# Fitting a nanobody to the helix and loop of a carrier domain

One isoleucine in a loop of the target offers a binder two kinds of contact: a nonpolar side chain to lean against and a backbone open to hydrogen bonding. The target is a carrier domain-containing protein from Candidatus Gottesmanbacteria, and the binder is a nanobody. All structures and outcomes here come from computational prediction and assessment of the interface, not from measurement.

Target sequence: MNNLGSIKNIISEQFGVSDNIIEPDAKLASDLNLTQLEIIDILTILSRKLKFALPDNIDIESIKSVSDIQNLIEENSEDL

Starting nanobody: EVQLVESGGGLVQAGGSLRLSCVASGIDSEIFAVAWYRQPPGNERDWVATIFGGSTPEADSVKGRFTVSRDNAKNTLYLQMNSLEPEDTATYYCWDALNEIWGQGTLVTVSS

Here is the predicted structure of the unmutated complex.
Amino acid sequence: MNNLGSIKNIISEQFGVSDNIIEPDAKLASDLNLTQLEIIDILTILSRKLKFALPDNIDIESIKSVSDIQNLIEENSEDL
Amino acid sequence: EVQLVESGGGLVQAGGSLRLSCVASGIDSEIFAVAWYRQPPGNERDWVATIFGGSTPEADSVKGRFTVSRDNAKNTLYLQMNSLEPEDTATYYCWDALNEIWGQGTLVTVSS
Repeated sequence: MNNLGSIKNIISEQFGVSDNIIEPDAKLASDLNLTQLEIIDILTILSRKLKFALPDNIDIESIKSVSDIQNLIEENSEDL
Repeated sequence: EVQLVESGGGLVQAGGSLRLSCVASGIDSEIFAVAWYRQPPGNERDWVATIFGGSTPEADSVKGRFTVSRDNAKNTLYLQMNSLEPEDTATYYCWDALNEIWGQGTLVTVSS
């Protein structure tokens, strides 16, 4: 359950979003002002950094909140 | 060790069609997160469309006219461009987000 820190670091460092508002219930588009392209960038960076595989059939429209990213990481990580 | 090579650009009349190819070499896995960008003369590089897993998001400016597809057996990403307009004139690049590699670009010129 420590992936929130990594998620916050990537979003704040790459896209200039304040750490304070990056919380599990935050909506990536409406609350954090991230575009679909930016969300894709976040997911690809996290996949490399945390060494988990993105699902082949991932639907970017289903990734709407920070908690969705957390769940994606947890569901596709073997350990760590 | 990953390289992206775009091809298929050229001169086309407005209303015409063109298909660009982006061949990825040195990849251990299938094409997963690769995007098309374009840079009009004298302007910034703009996002066009992306393959991301099962999703193919597109910029509003090309929605309904451009289609992204991939052929993993050939490690190739395609951009099918229909109903071309002079405003589509640009150098088109592919970008692999996982490897952070740009291709060298292929020029598309749309004449009226």

Numbering runs sequentially along each chain, without an antibody scheme. The isoleucine is target Ile58, in a loop running from Leu54 to Asp59. Nearby, a helical stretch presents Gln36, Leu37, Ile40, Asp41, Leu43, Thr44 and Arg48. The nanobody meets this surface with its three binding loops, CDR1 to CDR3, and framework Trp47. Each candidate is made from, and compared with, the incumbent, the best design so far.

## CDR3 and CDR2 along the helix

The first candidate changes glutamate 30 to proline in CDR1 and alanine 97 to tyrosine in CDR3. Glu30 has no lasting contact with the target, while Ala97 rests on target Thr44. The pair is predicted to be helpful, and both changes are kept. Pro30 also lacks a steady partner, but Tyr97 covers target Ile40 and Thr44 and makes a backbone hydrogen bond to Arg48. Binder Ser55 gains a hydrogen bond to target Asp59. The ring plausibly buries more of the helix, although neither change can be credited alone.

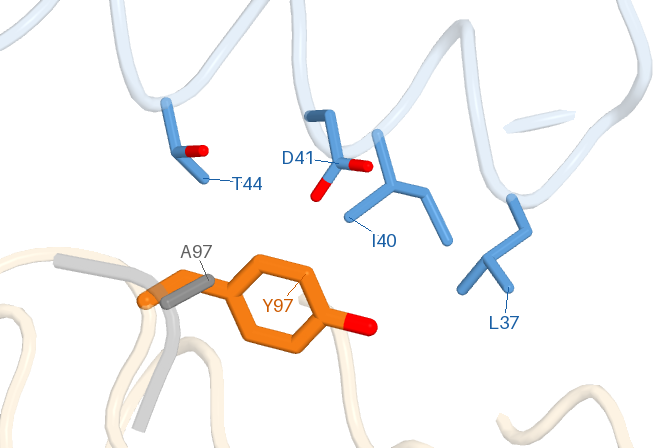
Alanine 97 to tyrosine beside target Leu37, Ile40, Asp41 and Thr44, with the old side chain gray, the new one orange and target residues blue. Only one of the repeated predictions is pictured each time, with dashes for its possible hydrogen bonds; the description keeps to bonds found in a majority of the models.

In CDR2, Phe52 sits among target Ile40, Leu43, Thr44, Leu54, Ile58 and Ile60. Changing phenylalanine 52 to tyrosine is predicted to be very harmful, and the nanobody can no longer be placed reliably. The added hydroxyl probably has to shed water without finding a good partner in this largely nonpolar pocket.

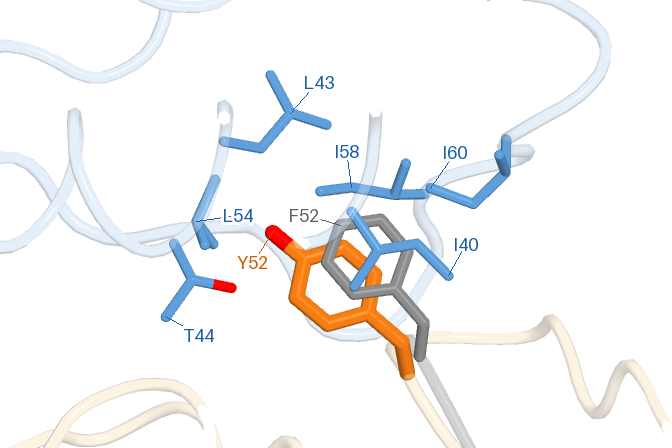
Phenylalanine 52 to tyrosine among target Ile40, Leu43, Thr44, Leu54, Ile58 and Ile60.

Changing tyrosine 97 to threonine replaces the ring lying over target Ile40 and Thr44. The result is computed to be unfavorable. Threonine retains Thr44 and the backbone bond to Arg48 but loses Ile40, suggesting that reaching this isoleucine matters.

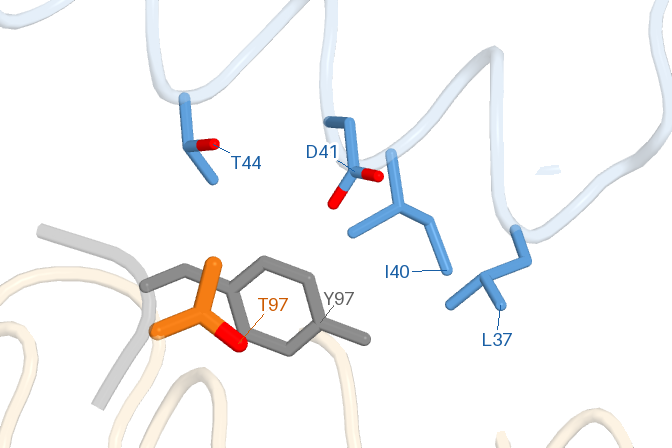
Tyrosine 97 to threonine beside target Leu37, Ile40, Asp41 and Thr44.

Another candidate replaces the same ring on target Ile40 and Thr44, changing tyrosine 97 to lysine. This is predicted to diminish binding. Lysine reaches Ile40 and forms a salt bridge with target Asp41, but gives up Thr44 and the bond to Arg48. A charge pair that competes with water apparently cannot repay those losses.

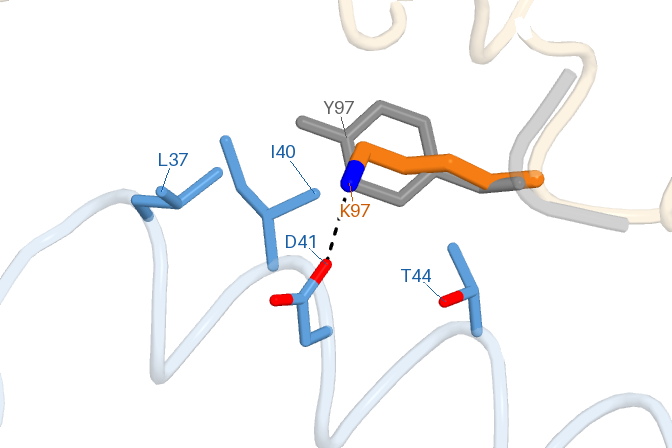
Tyrosine 97 to lysine beside target Leu37, Ile40, Asp41 and Thr44.

## CDR1 at the target loop

Binder Phe32 lies against target Leu54, Pro55, Asp56 and Ile58. Changing phenylalanine 32 to valine is predicted to boost binding, giving a new incumbent. Valine touches only Leu54 and Asp56, while framework Arg70 gains a hydrogen bond to the backbone of target Asp56. A smaller side chain may let the loop settle more comfortably against the nanobody.

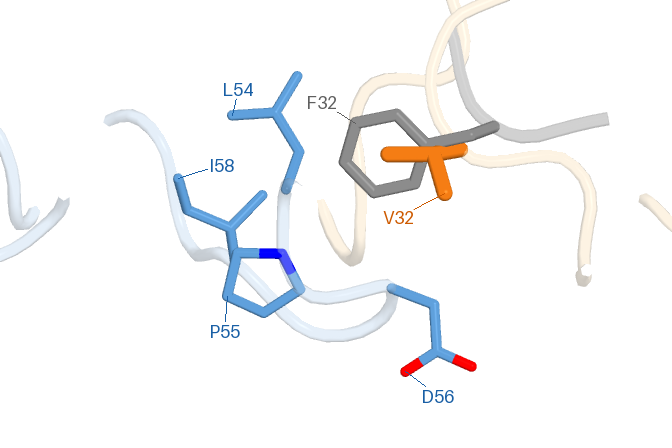
Phenylalanine 32 to valine beside target Leu54, Pro55, Asp56 and Ile58.

## CDR2 between helix and loop

The incumbent's Phe52 contacts target Ile40, Leu43, Leu54, Ile58 and Ile60. Changing phenylalanine 52 to lysine is computed to be strongly unfavorable. No dependable bound arrangement emerges, but the likely difficulty resembles that with tyrosine: a polar group, now charged, would be buried among hydrocarbons.

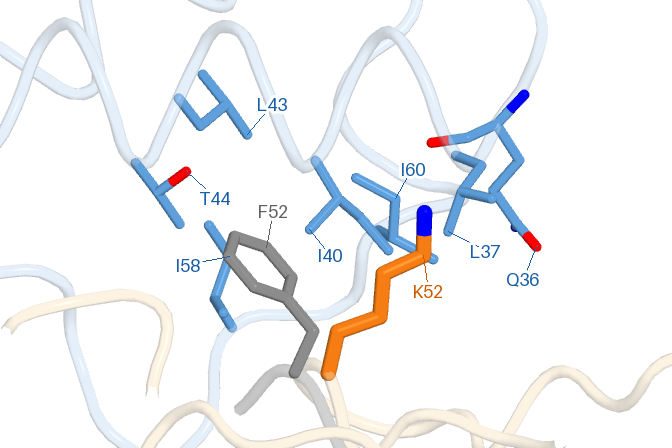
Phenylalanine 52 to lysine, laid onto the earlier design's pose, near target Ile40, Leu43, Ile58 and Ile60.

Binder Ser55 touches target Ile60 and hydrogen bonds to its backbone. Changing serine 55 to leucine is predicted to be harmful. Leucine meets target Gln36 and Ile60 but cannot supply the hydroxyl's bond, and the backbone bond between binder Gly54 and target Ile58 also disappears. Serine seems to help keep the two chains aligned.

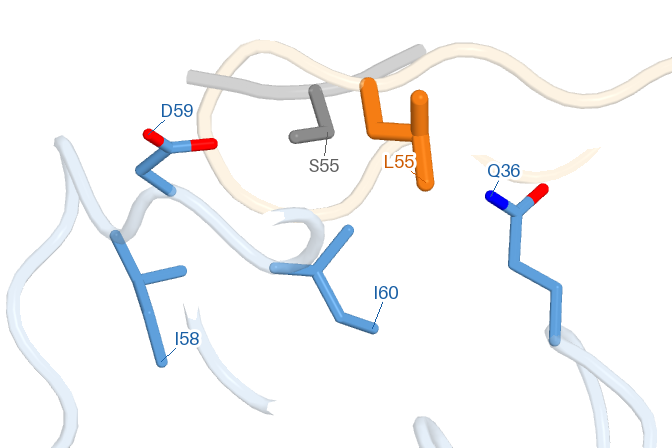
Serine 55 to leucine beside target Gln36, Ile58, Asp59 and Ile60.

Binder Gly53 only grazes the target loop from Pro55 to Ile58. Changing glycine 53 to histidine is predicted to diminish binding sharply. The nanobody's placement becomes uncertain, perhaps because this turn needs the small size or backbone freedom of glycine.

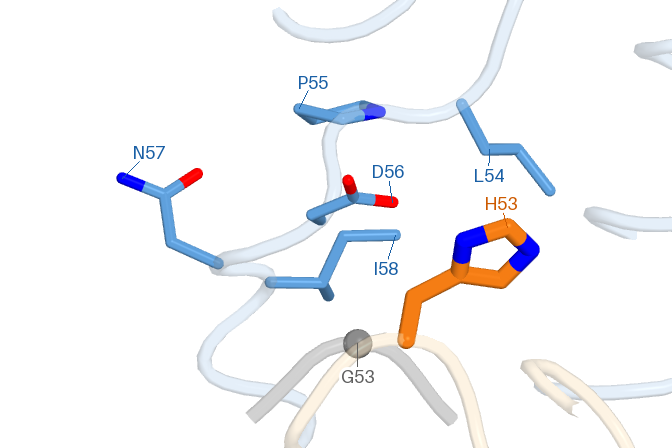
Glycine 53 to histidine beside target Leu54 through Ile58.

Farther along CDR2, Pro57 makes only glancing contact with target Gln36 and Ile40. Changing proline 57 to leucine is computed to be favorable and is carried forward. Leucine settles against target Gln36, Leu37 and Ile40, although binder Val32 loses target Leu54. The longer nonpolar side chain probably covers helix surface that proline leaves exposed.

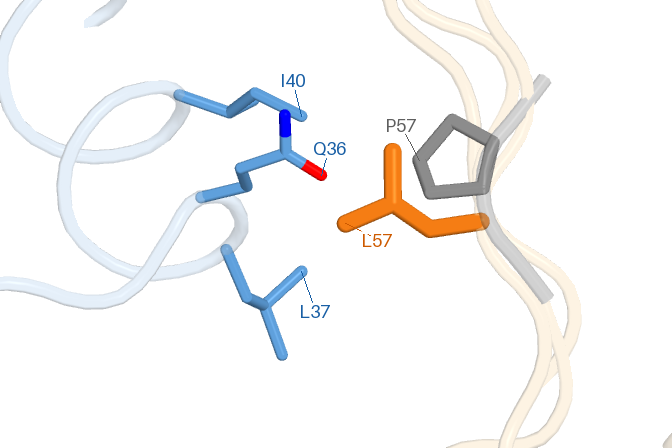
Proline 57 to leucine beside target Gln36, Leu37 and Ile40.

Changing glycine 53 to alanine adds a methyl group where the binder skims target Pro55 through Ile58. This is predicted to be harmful. Alanine contacts target Asp56, Asn57 and Ile58, but binder Val32 loses Asp56 and binder Ser55 loses its bond to Asp59. Even a methyl appears to displace neighboring contacts.

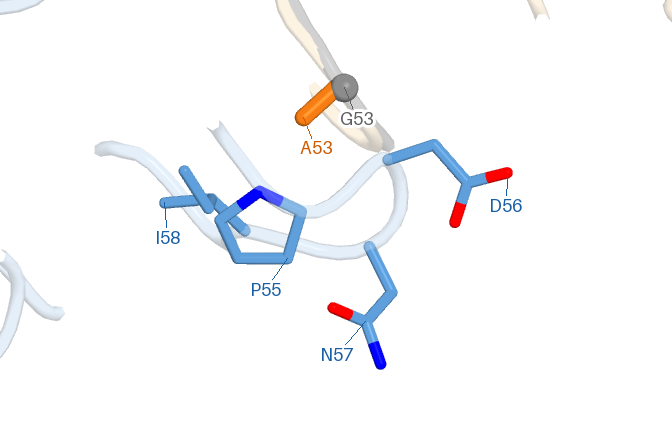
Glycine 53 to alanine beside target Pro55, Asp56, Asn57 and Ile58.

## The CDR1 and CDR3 flanks

The next candidate combines aspartate 28 to threonine in CDR1 with tyrosine 97 to leucine. Asp28 has no regular target partner, whereas Tyr97 covers target Ile40 and Thr44. Together they are computed to be unfavorable. Thr28 remains unengaged, and Leu97 keeps Thr44 and the backbone bond to Arg48 but misses Ile40. That echoes threonine at 97, though the change at 28 may contribute.

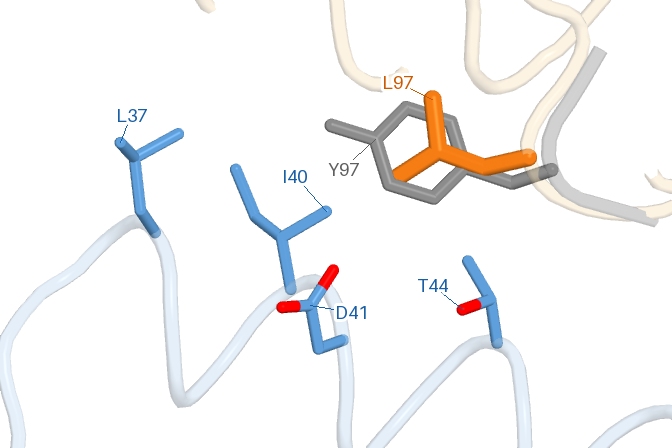
Tyrosine 97 to leucine beside target Leu37, Ile40, Asp41 and Thr44.

Binder Pro30 by now rests against target Asp56. Changing proline 30 to isoleucine is predicted to be harmless but brings no clear gain, so proline stays. Isoleucine merely brushes Asp56 while binder Val32 regains target Leu54, shifts that may be minor or may cancel.

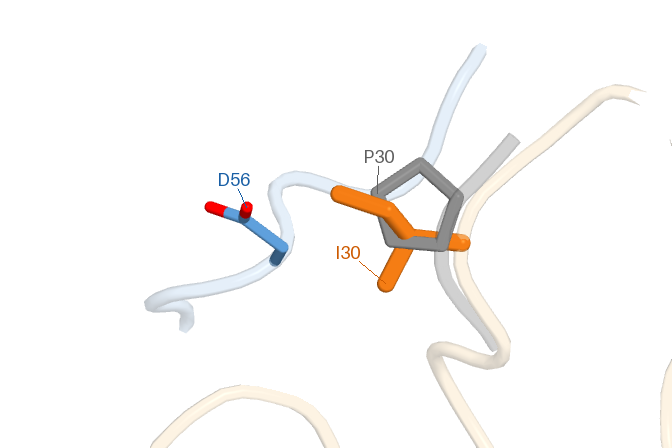
Proline 30 to isoleucine beside target Asp56.

## Around the target loop

In CDR2, Gly54 shares a backbone-to-backbone hydrogen bond with target Ile58. Changing glycine 54 to lysine is predicted to boost binding, and this candidate becomes the incumbent. The bond survives, and the new side chain lies along target Asn57 and Asp59. Added packing is the likely benefit. A positive charge may also suit this acidic loop, though no salt bridge appears.

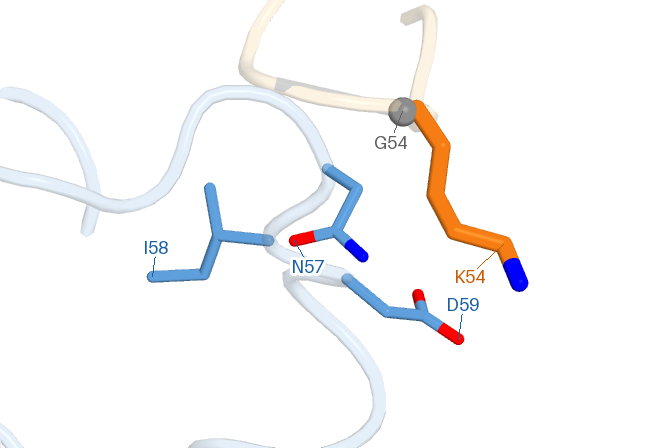
Glycine 54 to lysine beside target Asn57, Ile58 and Asp59.

Two CDR2 changes come together, threonine 50 to serine and serine 55 to isoleucine. Thr50 lightly touches target Leu37 and Ile40, while Ser55 bonds to target Asp59 and the Ile60 backbone. The combination is predicted to be very harmful. Ser50 grazes only Leu37, and Ile55 stays against Ile60 without either hydrogen bond. Losing the hydroxyl at 55 fits the earlier leucine result, but the two changes cannot be separated here.

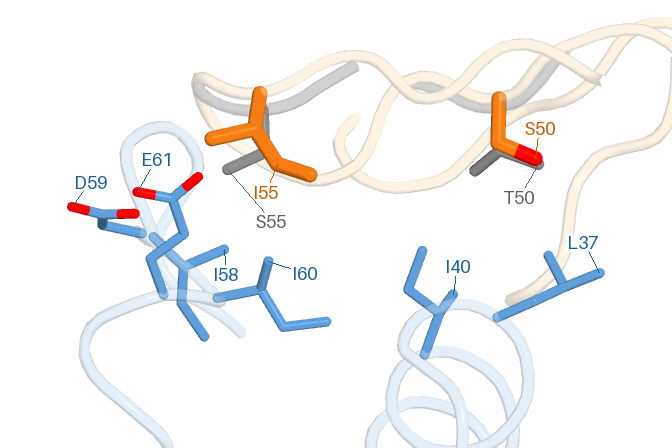
Serine 55 to isoleucine and threonine 50 to serine near target Leu37, Ile40, Asp59 and Ile60.

Back in CDR1, Val32 contacts target Asp56. Changing valine 32 to tyrosine is computed to be unfavorable. Tyrosine touches Asp56 and target Leu54 and hydrogen bonds to the Leu54 backbone, yet binder Pro30 loses Asp56. As with phenylalanine, an aromatic ring here seems too bulky for the surrounding fit, despite its own extra contacts.

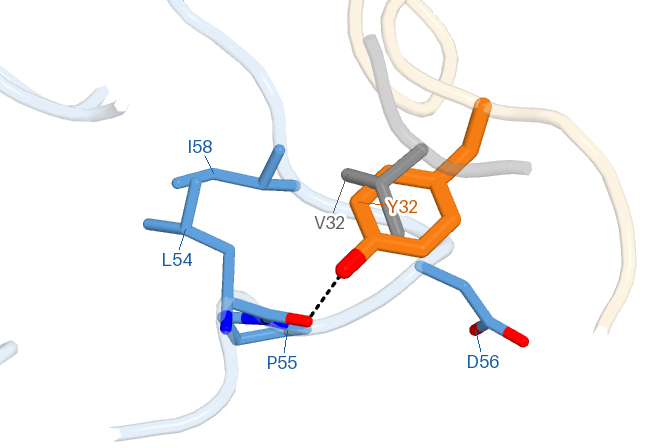
Valine 32 to tyrosine beside target Leu54, Pro55, Asp56 and Ile58.

Changing proline 30 to asparagine puts a polar group where proline leans on target Asp56. The computed effect is about neutral, and the incumbent stands. Asparagine scarcely reaches Asp56, suggesting, as isoleucine does, that this contact counts for little.

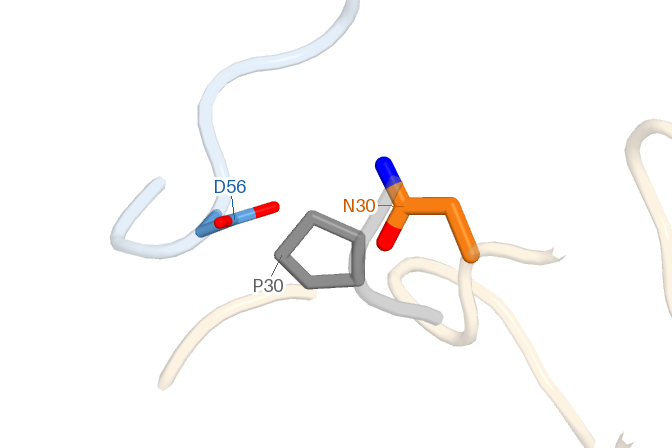
Proline 30 to asparagine beside target Asp56.

Binder Gly53 now skims target Asp56, Asn57 and Ile58. Changing glycine 53 to tyrosine is predicted to diminish binding. The ring meets target Leu54, Asp56 and Ile58, but binder Pro30 and Val32 both lose Asp56, and binder Lys54 loses Asn57. Again a side chain here seems to disturb its neighbors, though the contacts do not explain why histidine costs more than the larger tyrosine.

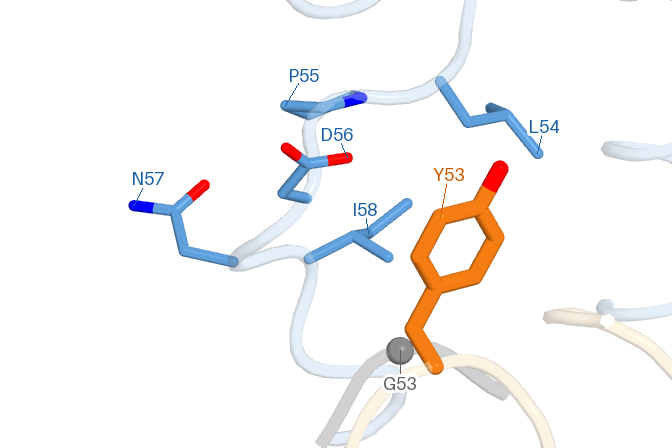
Glycine 53 to tyrosine beside target Leu54 through Ile58.

In CDR1, Ile31 has no persistent contact with the target. Changing isoleucine 31 to leucine is predicted to be harmless, with no real advantage, and is not kept. Leucine is equally unengaged, so exchanging these similar side chains probably leaves the interface alone.

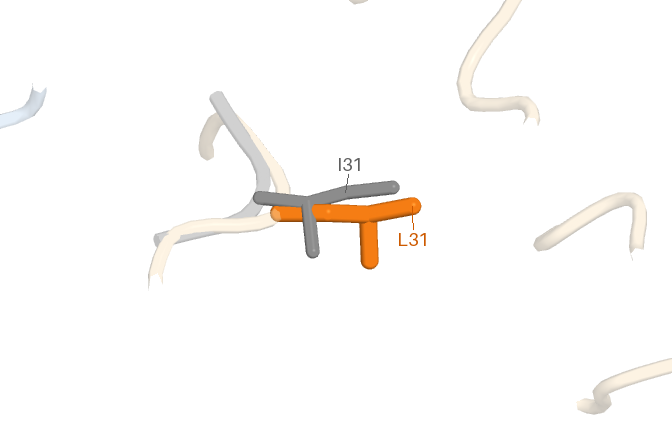
Isoleucine 31 to leucine, with no target residue close enough to be drawn.

## The whole interface

The best design overall carries glutamate 30 to proline, phenylalanine 32 to valine, glycine 54 to lysine, proline 57 to leucine and alanine 97 to tyrosine. It is computed to be far more favorable than the starting nanobody, and its interface is predicted with confidence.

Final nanobody: EVQLVESGGGLVQAGGSLRLSCVASGIDSPIVAVAWYRQPPGNERDWVATIFGKSTLEADSVKGRFTVSRDNAKNTLYLQMNSLEPEDTATYYCWDYLNEIWGQGTLVTVSS

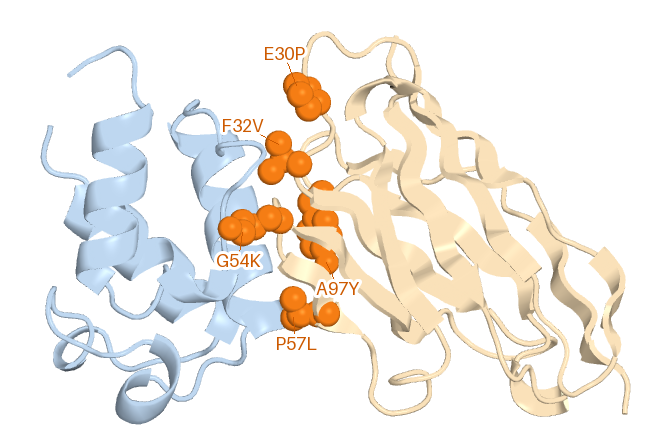
The final complex, with the target pale blue, the binder pale orange and side chains that differ from the start as orange spheres.

The predictions favor a nonpolar center bordered by hydrogen bonds. Binder Phe52 fills the pocket between helix and loop. Beside it, the preferred pattern is glycine at 53, a lysine at 54 that adds packing while keeping the backbone bond to target Ile58, and a small hydroxyl side chain at 55 for target Asp59 and Ile60. A compact valine suits position 32, accompanied by a bond from framework Arg70 to target Asp56.

Along the helix, the predictions favor leucine at binder position 57 and a tyrosine at 97 that spans target Ile40 and Thr44. Binder Trp47, Leu98 and Glu100 maintain contacts with target Leu37, Thr44 and Arg48 respectively, but are never varied. Positions 30 and 31 appear tolerant.

The predictions argue against polar groups at binder position 52, side chains at 53, bulky nonpolar residues at 55 and aromatic rings at 32. On this target, a new contact is most promising when it leaves the neighboring hydrogen bonds intact.